The target was UPF0102 protein H9871_11185, from Nesterenkonia.

Target sequence: MRAKDHTGLLGEDIAAEFLIGLGYRVLERRWRTSRGELDLVVEDGRCLVAVEVKARRGRGFGHPLESIDQQKLRRLHLLVNEYAAQRRSWAAGCRVDVVSVVLGPGSLDGVIAPDIEYLQDVTL

Starting minibinder: MSEVEFLEFAGRIVRPSLSDEERERFERALRFFKAGANIKVRNSDGSEEDPYARILRFLLSLLLKNQ

Predicted complex (target, then binder):
Amino acid sequence: MRAKDHTGLLGEDIAAEFLIGLGYRVLERRWRTSRGELDLVVEDGRCLVAVEVKARRGRGFGHPLESIDQQKLRRLHLLVNEYAAQRRSWAAGCRVDVVSVVLGPGSLDGVIAPDIEYLQDVTL
Amino acid sequence: MSEVEFLEFAGRIVRPSLSDEERERFERALRFFKAGANIKVRNSDGSEEDPYARILRFLLSLLLKNQ
Repeated sequence: MRAKDHTGLLGEDIAAEFLIGLGYRVLERRWRTSRGELDLVVEDGRCLVAVEVKARRGRGFGHPLESIDQQKLRRLHLLVNEYAAQRRSWAAGCRVDVVSVVLGPGSLDGVIAPDIEYLQDVTL
Repeated sequence: MSEVEFLEFAGRIVRPSLSDEERERFERALRFFKAGANIKVRNSDGSEEDPYARILRFLLSLLLKNQ
């Protein structure tokens, strides 16, 4: 399936750049199986991390990470473990993180200064 | 000397000893350090982390390369 959502693609790019800035290495973007898709897979040397990216435009600067769909969360945990198994990884573990990206007020004034909220290790 | 000026100067000094991948990661991290985005980093236990301290620590680890 071809996905050409400018907001989602820009949000994913921003999230990837942010995670690289925190010291992660990006292993996959939009990793797909018949059971679903992971937005990003990153590692910090010992842990494989599936990162769900939530991107939107607007002035709403709430904390969207506090309301996470538990069915989606279960699927993400299953998928990152599938990724680890296929890679035959000996990483210390797998986890799911969430990055929320809120793009600026819609201005194209050069530098975009998004709001980023990063929630680490979201458990079931 | 500001933190940005120090990091840029130190980065130029150590750049020859960094791999291409390390250089790319340094540049991306420095760009985020400079950008001033509104960033919050939280853990699931409710604790918060300083995102700029994490970025700075990563940049310094590249500049001070242990091996």

The structures and binding effects described here may be plausible, but all were predicted by computation and none was measured.

## Round 1

The first swap was Glu49 to Leu, in a binder loop where the glutamate hydrogen-bonded to target Gln120. It was predicted to impair binding severely, and the starting design remained the parent sequence, the best design so far. The variant could not be placed reliably on the target. A leucine side chain cannot hydrogen-bond, so the loop may have lost a polar anchor.

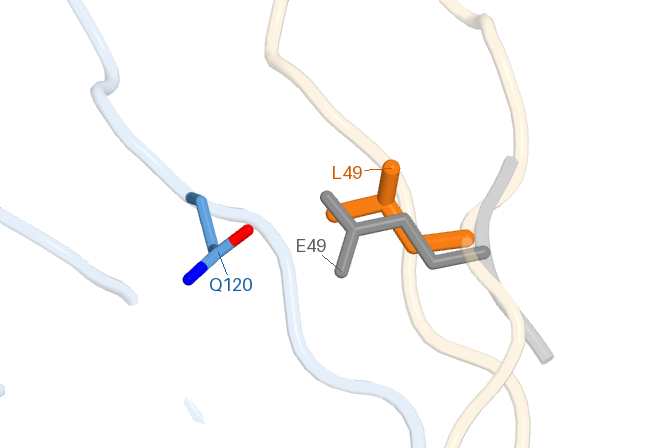
Glu49 to Leu near target Gln120, with the old side chain in gray, the new one in orange and target residues in blue. In every panel, a dashed line is a polar contact in that particular model; only those that persist from model to model count as bonds in the text.

## Round 2

Lys40 to Ile altered the binder's strand, at a residue whose backbone hydrogen-bonded to target Ile116 and Tyr118. Binding was predicted to improve, and the swap was carried forward. Those bonds persisted, while binder Ile39 gained contact with target Ile116 and binder Asn38 drew away from target Asp115. Isoleucine branches at its beta carbon and favors an extended backbone, which probably steadied the pairing of the two proteins' strands.

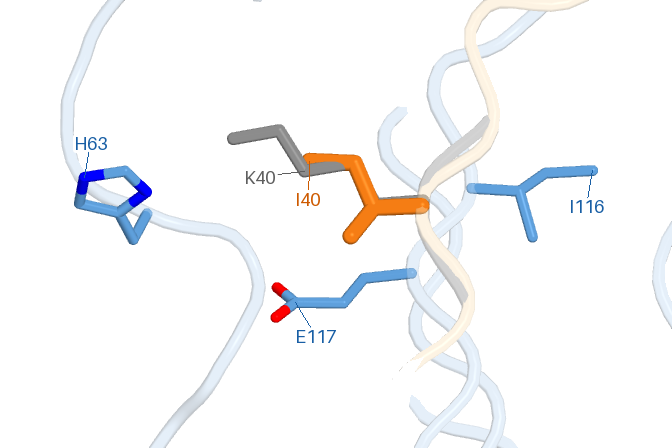
Lys40 to Ile, with target His63, Ile116 and Glu117.

## Round 3

Glu49 to Val returned to the binder loop residue that hydrogen-bonded to target Gln120. A large loss of binding was predicted, so the glutamate stayed. Valine only grazed Gln120, and binder Ile39 lost its contact with target Ile116. Together with the leucine result, this suggested that the position needed a polar group able to reach the glutamine.

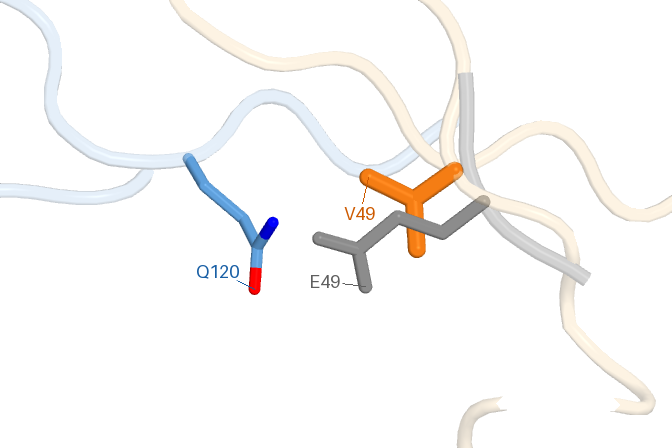
Glu49 to Val, with target Gln120.

## Round 4

In the binder's second helix, Phe32 to Trp enlarged a ring that rested against target Glu17, Phe18 and Ile116. This was predicted to improve binding and joined the parent sequence. Tryptophan kept those partners, reached target Ile14 and hydrogen-bonded to the backbone of Glu17. The broader ring likely covered more of the hydrophobic surface between the target's helix and strand.

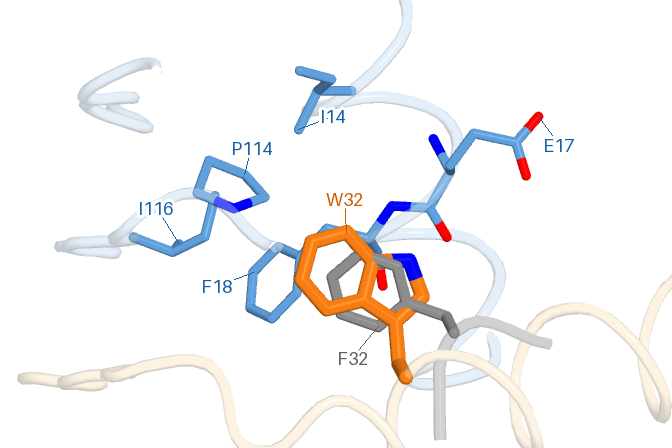
Phe32 to Trp, with target Ile14, Glu17, Phe18, Pro114 and Ile116.

## Round 5

Phe26 to Val changed a residue in the binder's second helix that made no consistent contact with the target. The swap was predicted to impair binding heavily and was dropped. No dependable arrangement of the complex emerged. Interface contacts did not explain this, but the phenylalanine may have supported the binder's own fold, which a smaller residue less suited to helices could unsettle.

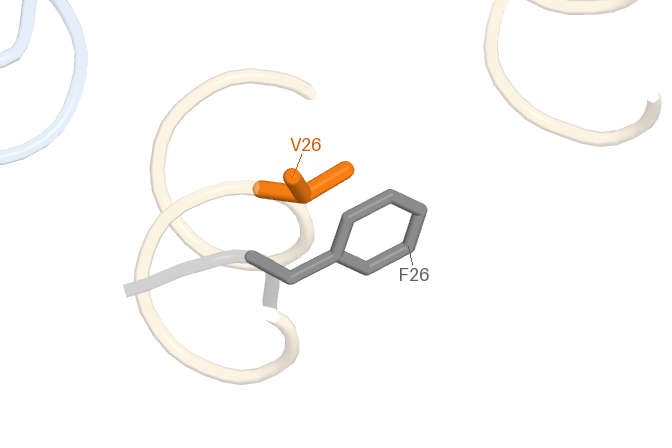
Phe26 to Val, with no target residue close enough to be drawn.

## Round 6

Arg25 to Gly removed a side chain from the binder's second helix. The arginine lay against target Ile20 and hydrogen-bonded to the backbone of target Gly23, but also pressed close to the target's own Arg25. Predicted binding improved greatly, and the glycine was kept.

Gly25 only brushed target Ile20 and Gly21. Elsewhere, binder Glu21 settled against target Arg25, binder Ile40 met target Phe61, and binder Phe58 reached target Gly21. Relief from crowding and from repulsion between the arginines probably outweighed glycine's usual cost in a helix. Binder Trp32 also lost its contact and hydrogen bond with target Glu17, so that bond appeared dispensable.

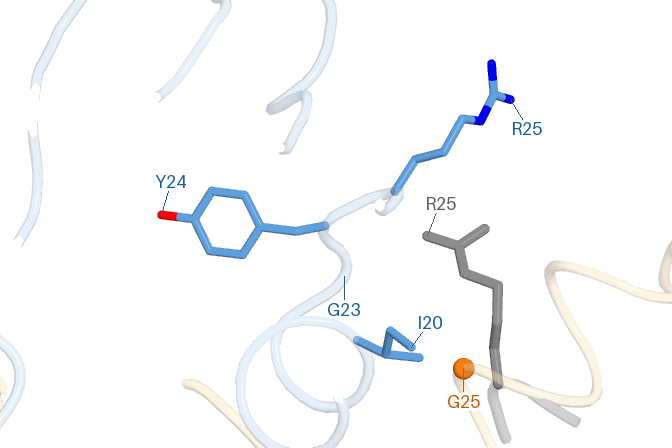
Binder Arg25 to Gly, with target Ile20, Gly23, Tyr24 and Arg25.

## Round 7

Phe26 to Val was tried on the new parent sequence, where the binder's phenylalanine still had no regular target partner. Once more it was predicted to impair binding sharply, and it was discarded. Valine made only a glancing contact with target Gly21. Binder Glu21 lost its salt bridge to target Arg25, and binder Arg28 left target Ile20, consistent with Phe26 helping to hold this helix in position.

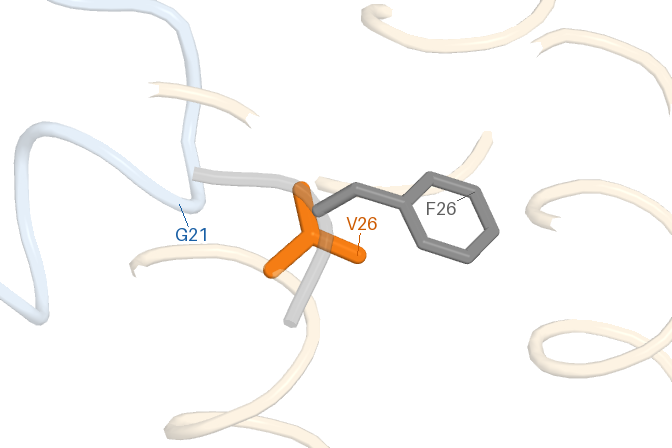
Phe26 to Val near target Gly21, with the old binder overlaid on the new pose.

## Round 8

The swap Arg28 to Leu fell in the binder's second helix, where the arginine leaned on target Glu17 and Ile20. Predicted binding was essentially unchanged, and the parent sequence kept arginine. Leucine touched the same residues, suggesting that the hydrocarbon part of the side chain mattered more here than its charge.

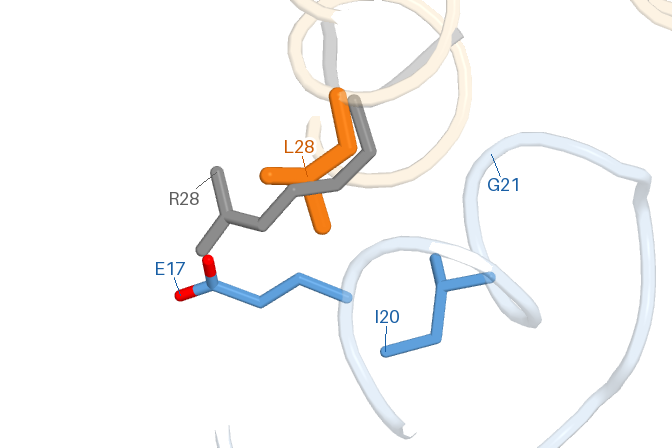
Arg28 to Leu, with target Glu17, Ile20 and Gly21.

## Round 9

Ala29 to Tyr replaced a methyl group on the binder's second helix that sat against target Gly21. The prediction was for greatly impaired binding, and alanine was retained. The variant had no trustworthy position on the target. Glycine lets a neighboring helix approach closely, and that tight fit probably left no room for an aromatic ring.

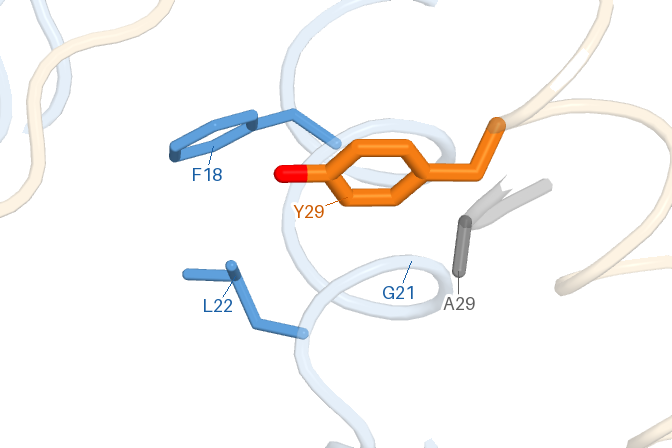
Ala29 to Tyr near target Phe18, Gly21 and Leu22, with the variant overlaid on the earlier design's pose.

## Round 10

In the binder's third helix, Phe58 to Trp changed the ring covering target Gly21, Leu22 and Gly23. Binding was predicted to suffer badly, so the swap was set aside. Tryptophan touched the same residues, but binder Glu21 parted from target Arg25 and binder Arg28 from target Ile20. The extra bulk may have displaced the binder's second helix.

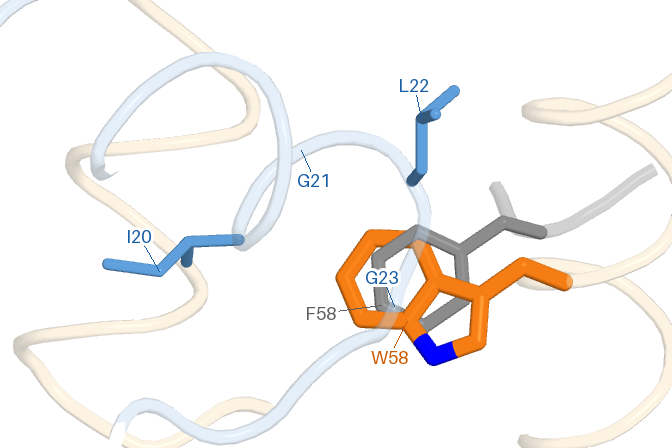
Phe58 to Trp, with target Ile20, Gly21, Leu22 and Gly23.

## Round 11

Arg28 to Gln revisited the binder side chain lying across target Glu17 and Ile20. It was predicted to impair binding and was not kept. Glutamine scarcely reached Glu17, binder Ala29 left target Gly21, and the salt bridge to target Arg25 broke. Binder Glu24 also came near the like-charged target Glu17. Glutamine perhaps offered too little nonpolar surface to rest on Ile20 as arginine and leucine had.

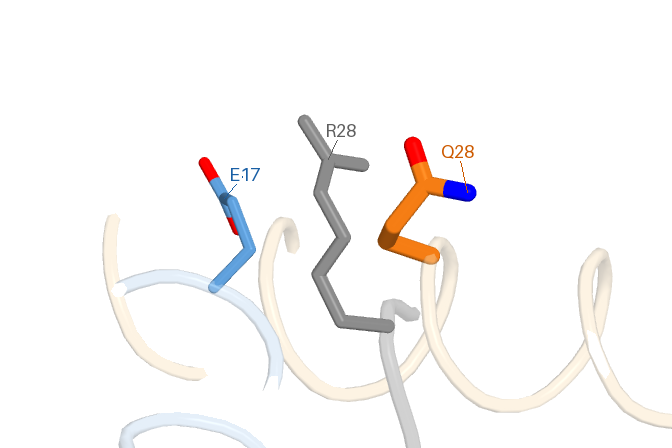
Arg28 to Gln near target Glu17, with the old binder overlaid on the new pose.

## Round 12

Arg54 to Met altered a residue in the binder's third helix that contacted target Leu22 and hydrogen-bonded to target Tyr24 and Gln120. The swap left predicted binding about level, and the parent sequence stood. Methionine preserved the Leu22 contact without the hydrogen bonds. Either those bonds contributed little, or a more hydrophobic side chain made up for them.

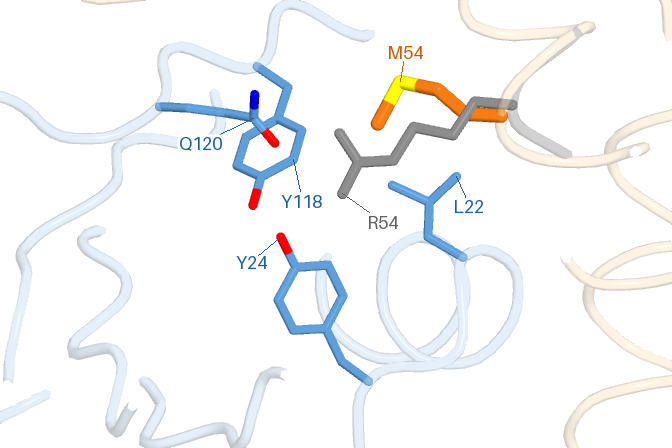
Arg54 to Met, with target Leu22, Tyr24, Tyr118 and Gln120.

## Round 13

Glu21 to Asp shortened the acid on the binder's second helix that lay against target Arg25 and formed a salt bridge with it. No appreciable change in binding was predicted, and glutamate remained. Aspartate gave up the close packing but held the salt bridge, so charge seemed more important than length.

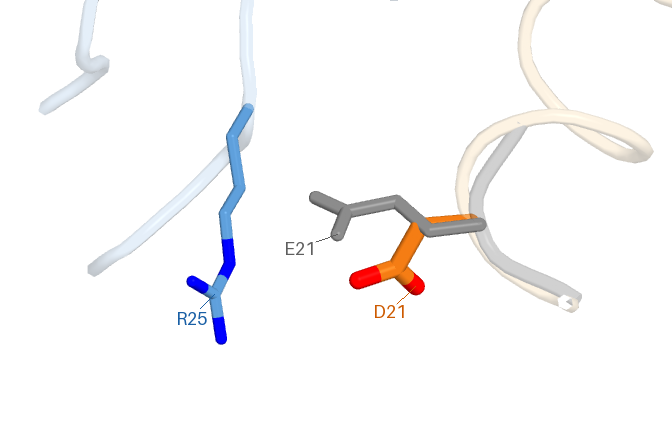
Glu21 to Asp, with target Arg25.

## Round 14

Ala37 to Lys affected a binder loop residue in contact with target Ala113. Predicted to impair binding, it went no further. Lysine found no lasting partner on the target. A flexible, charged side chain probably favored the solvent over this small nonpolar contact.

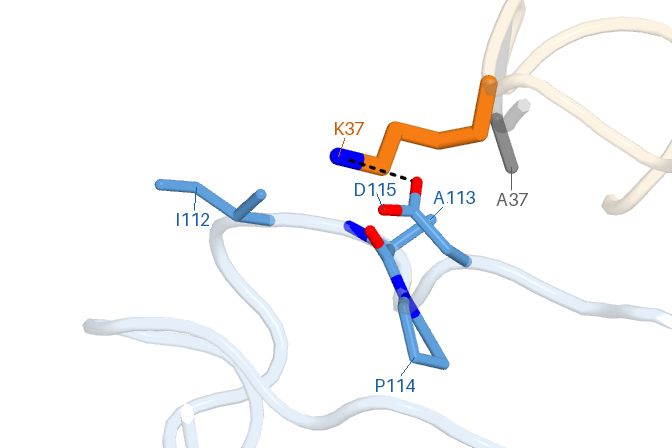
Ala37 to Lys, with target Ile112, Ala113, Pro114 and Asp115.

## Round 15

Glu21 to Arg reversed the charge of the binder residue paired with target Arg25. A steep drop in binding was predicted, and the swap was rejected. The new arginine formed a salt bridge with target Glu17 instead and lay near the like-charged target Arg29. Binder Arg28, Ala29 and Ile40 lost contact with target Ile20, Gly21 and Phe61, respectively. Trading attraction to target Arg25 for repulsion likely shifted the binder.

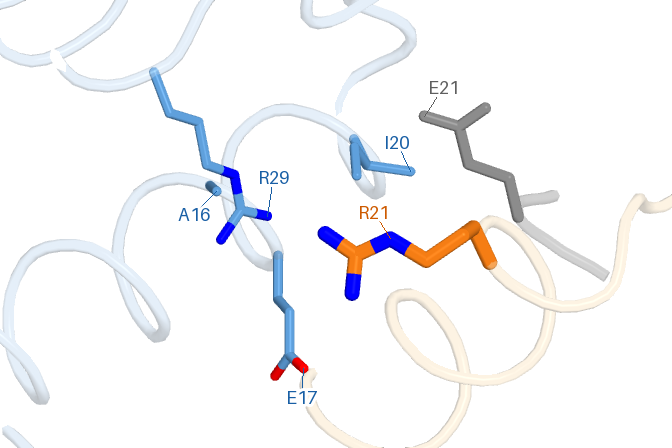
Glu21 to Arg near target Ala16, Glu17, Ile20 and Arg29, with the old binder overlaid on the new pose.

## Round 16

Ala37 to Tyr put a ring at the binder loop position that touched target Ala113. Binding was predicted to stay much the same, and the swap was not adopted. Unlike lysine, tyrosine kept the Ala113 contact, and it extended to target Pro114. However, binder Trp32 lost Pro114 and binder Asn38 lost its packing against target Asp115, so gains and losses may have cancelled.

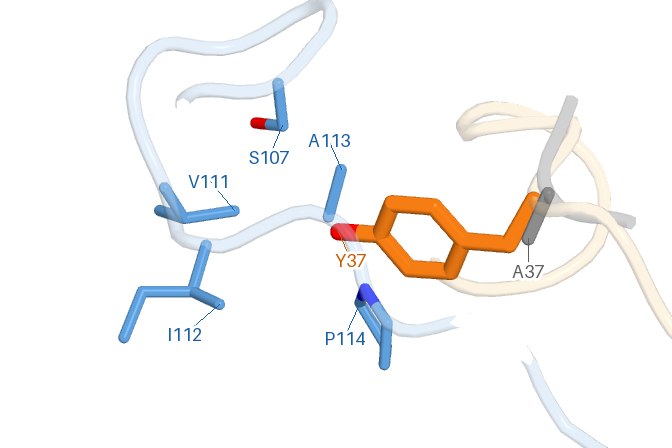
Ala37 to Tyr, with target Ser107, Val111, Ile112, Ala113 and Pro114.

## Round 17

On the binder's strand, Arg42 to Met replaced a residue with a salt bridge to target Glu117 and backbone hydrogen bonds to target Tyr118 and Gln120. The predicted effect on binding was neutral, leaving the parent sequence as it was. Methionine retained the backbone bonds and met target Leu65, a hydrophobic contact that may have offset the missing salt bridge.

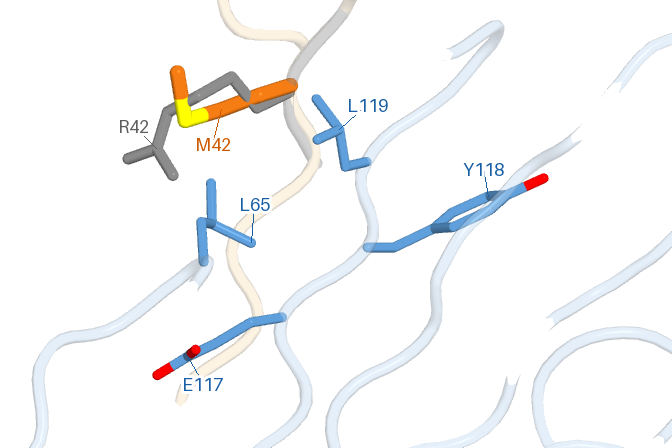
Arg42 to Met, with target Leu65, Glu117, Tyr118 and Leu119.

## Round 18

Ile40 to Leu rearranged a side chain on the binder's strand that touched target Phe61 and Glu117, while its backbone bonded to target Ile116 and Tyr118. This was predicted to impair binding strongly, and isoleucine stayed. Leucine kept the backbone bonds and Glu117 but missed Phe61, and binder Glu21 and Arg28 lost their contacts with target Arg25 and Ile20. Leucine, like the original lysine, lacks a beta branch, which suggested that shape mattered beyond hydrophobicity alone.

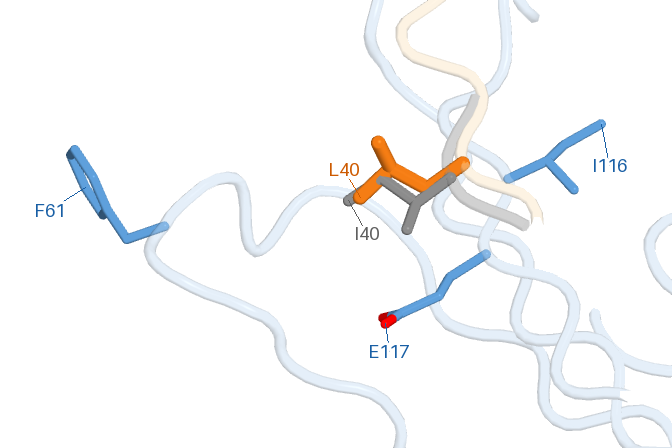
Ile40 to Leu, with target Phe61, Ile116 and Glu117.

## The resulting design

The best design was the one reached in round 6, carrying Lys40 to Ile, Phe32 to Trp and Arg25 to Gly. It was predicted to bind far better than the starting design, with a confidently modelled interface.

Final minibinder: MSEVEFLEFAGRIVRPSLSDEEREGFERALRWFKAGANIIVRNSDGSEEDPYARILRFLLSLLLKNQ

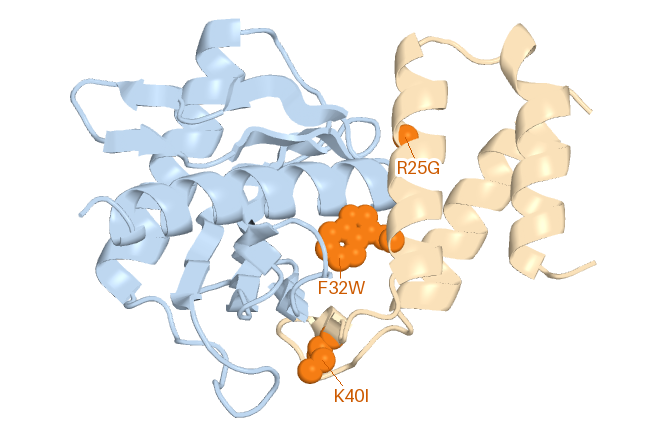
The whole final complex, with the target in pale blue, the binder in pale orange and the side chains that differ from the start as orange spheres.

## What the predictions favored

The predictions favored a binder whose residues 38 to 44 paired, backbone to backbone, with target Ile116, Tyr118 and Gln120. Along that stretch, position 40 did best with the beta-branched isoleucine, while position 42 accepted arginine or methionine. Nearby, binder Glu49 supplied a hydrogen bond to target Gln120 that neither leucine nor valine could replace.

Against the target's helix, the preferred binder had tryptophan at 32 over target Ile14, Phe18 and Ile116, and phenylalanine at 58 over target Gly21 to Gly23. It had small residues at 25 and 29, and an acid at 21 to pair with target Arg25. Positions 28 and 54 took arginine or a hydrophobic side chain able to reach target Ile20 and Leu22, respectively, and position 37 took alanine or tyrosine beside target Ala113.

The binder residues to avoid, by these predictions, were arginine at 21 or 25, tyrosine at 29, tryptophan at 58, glutamine at 28, lysine at 37, and leucine or lysine at 40. Binder Phe26 was also worth preserving, even though it had no regular contact with the target.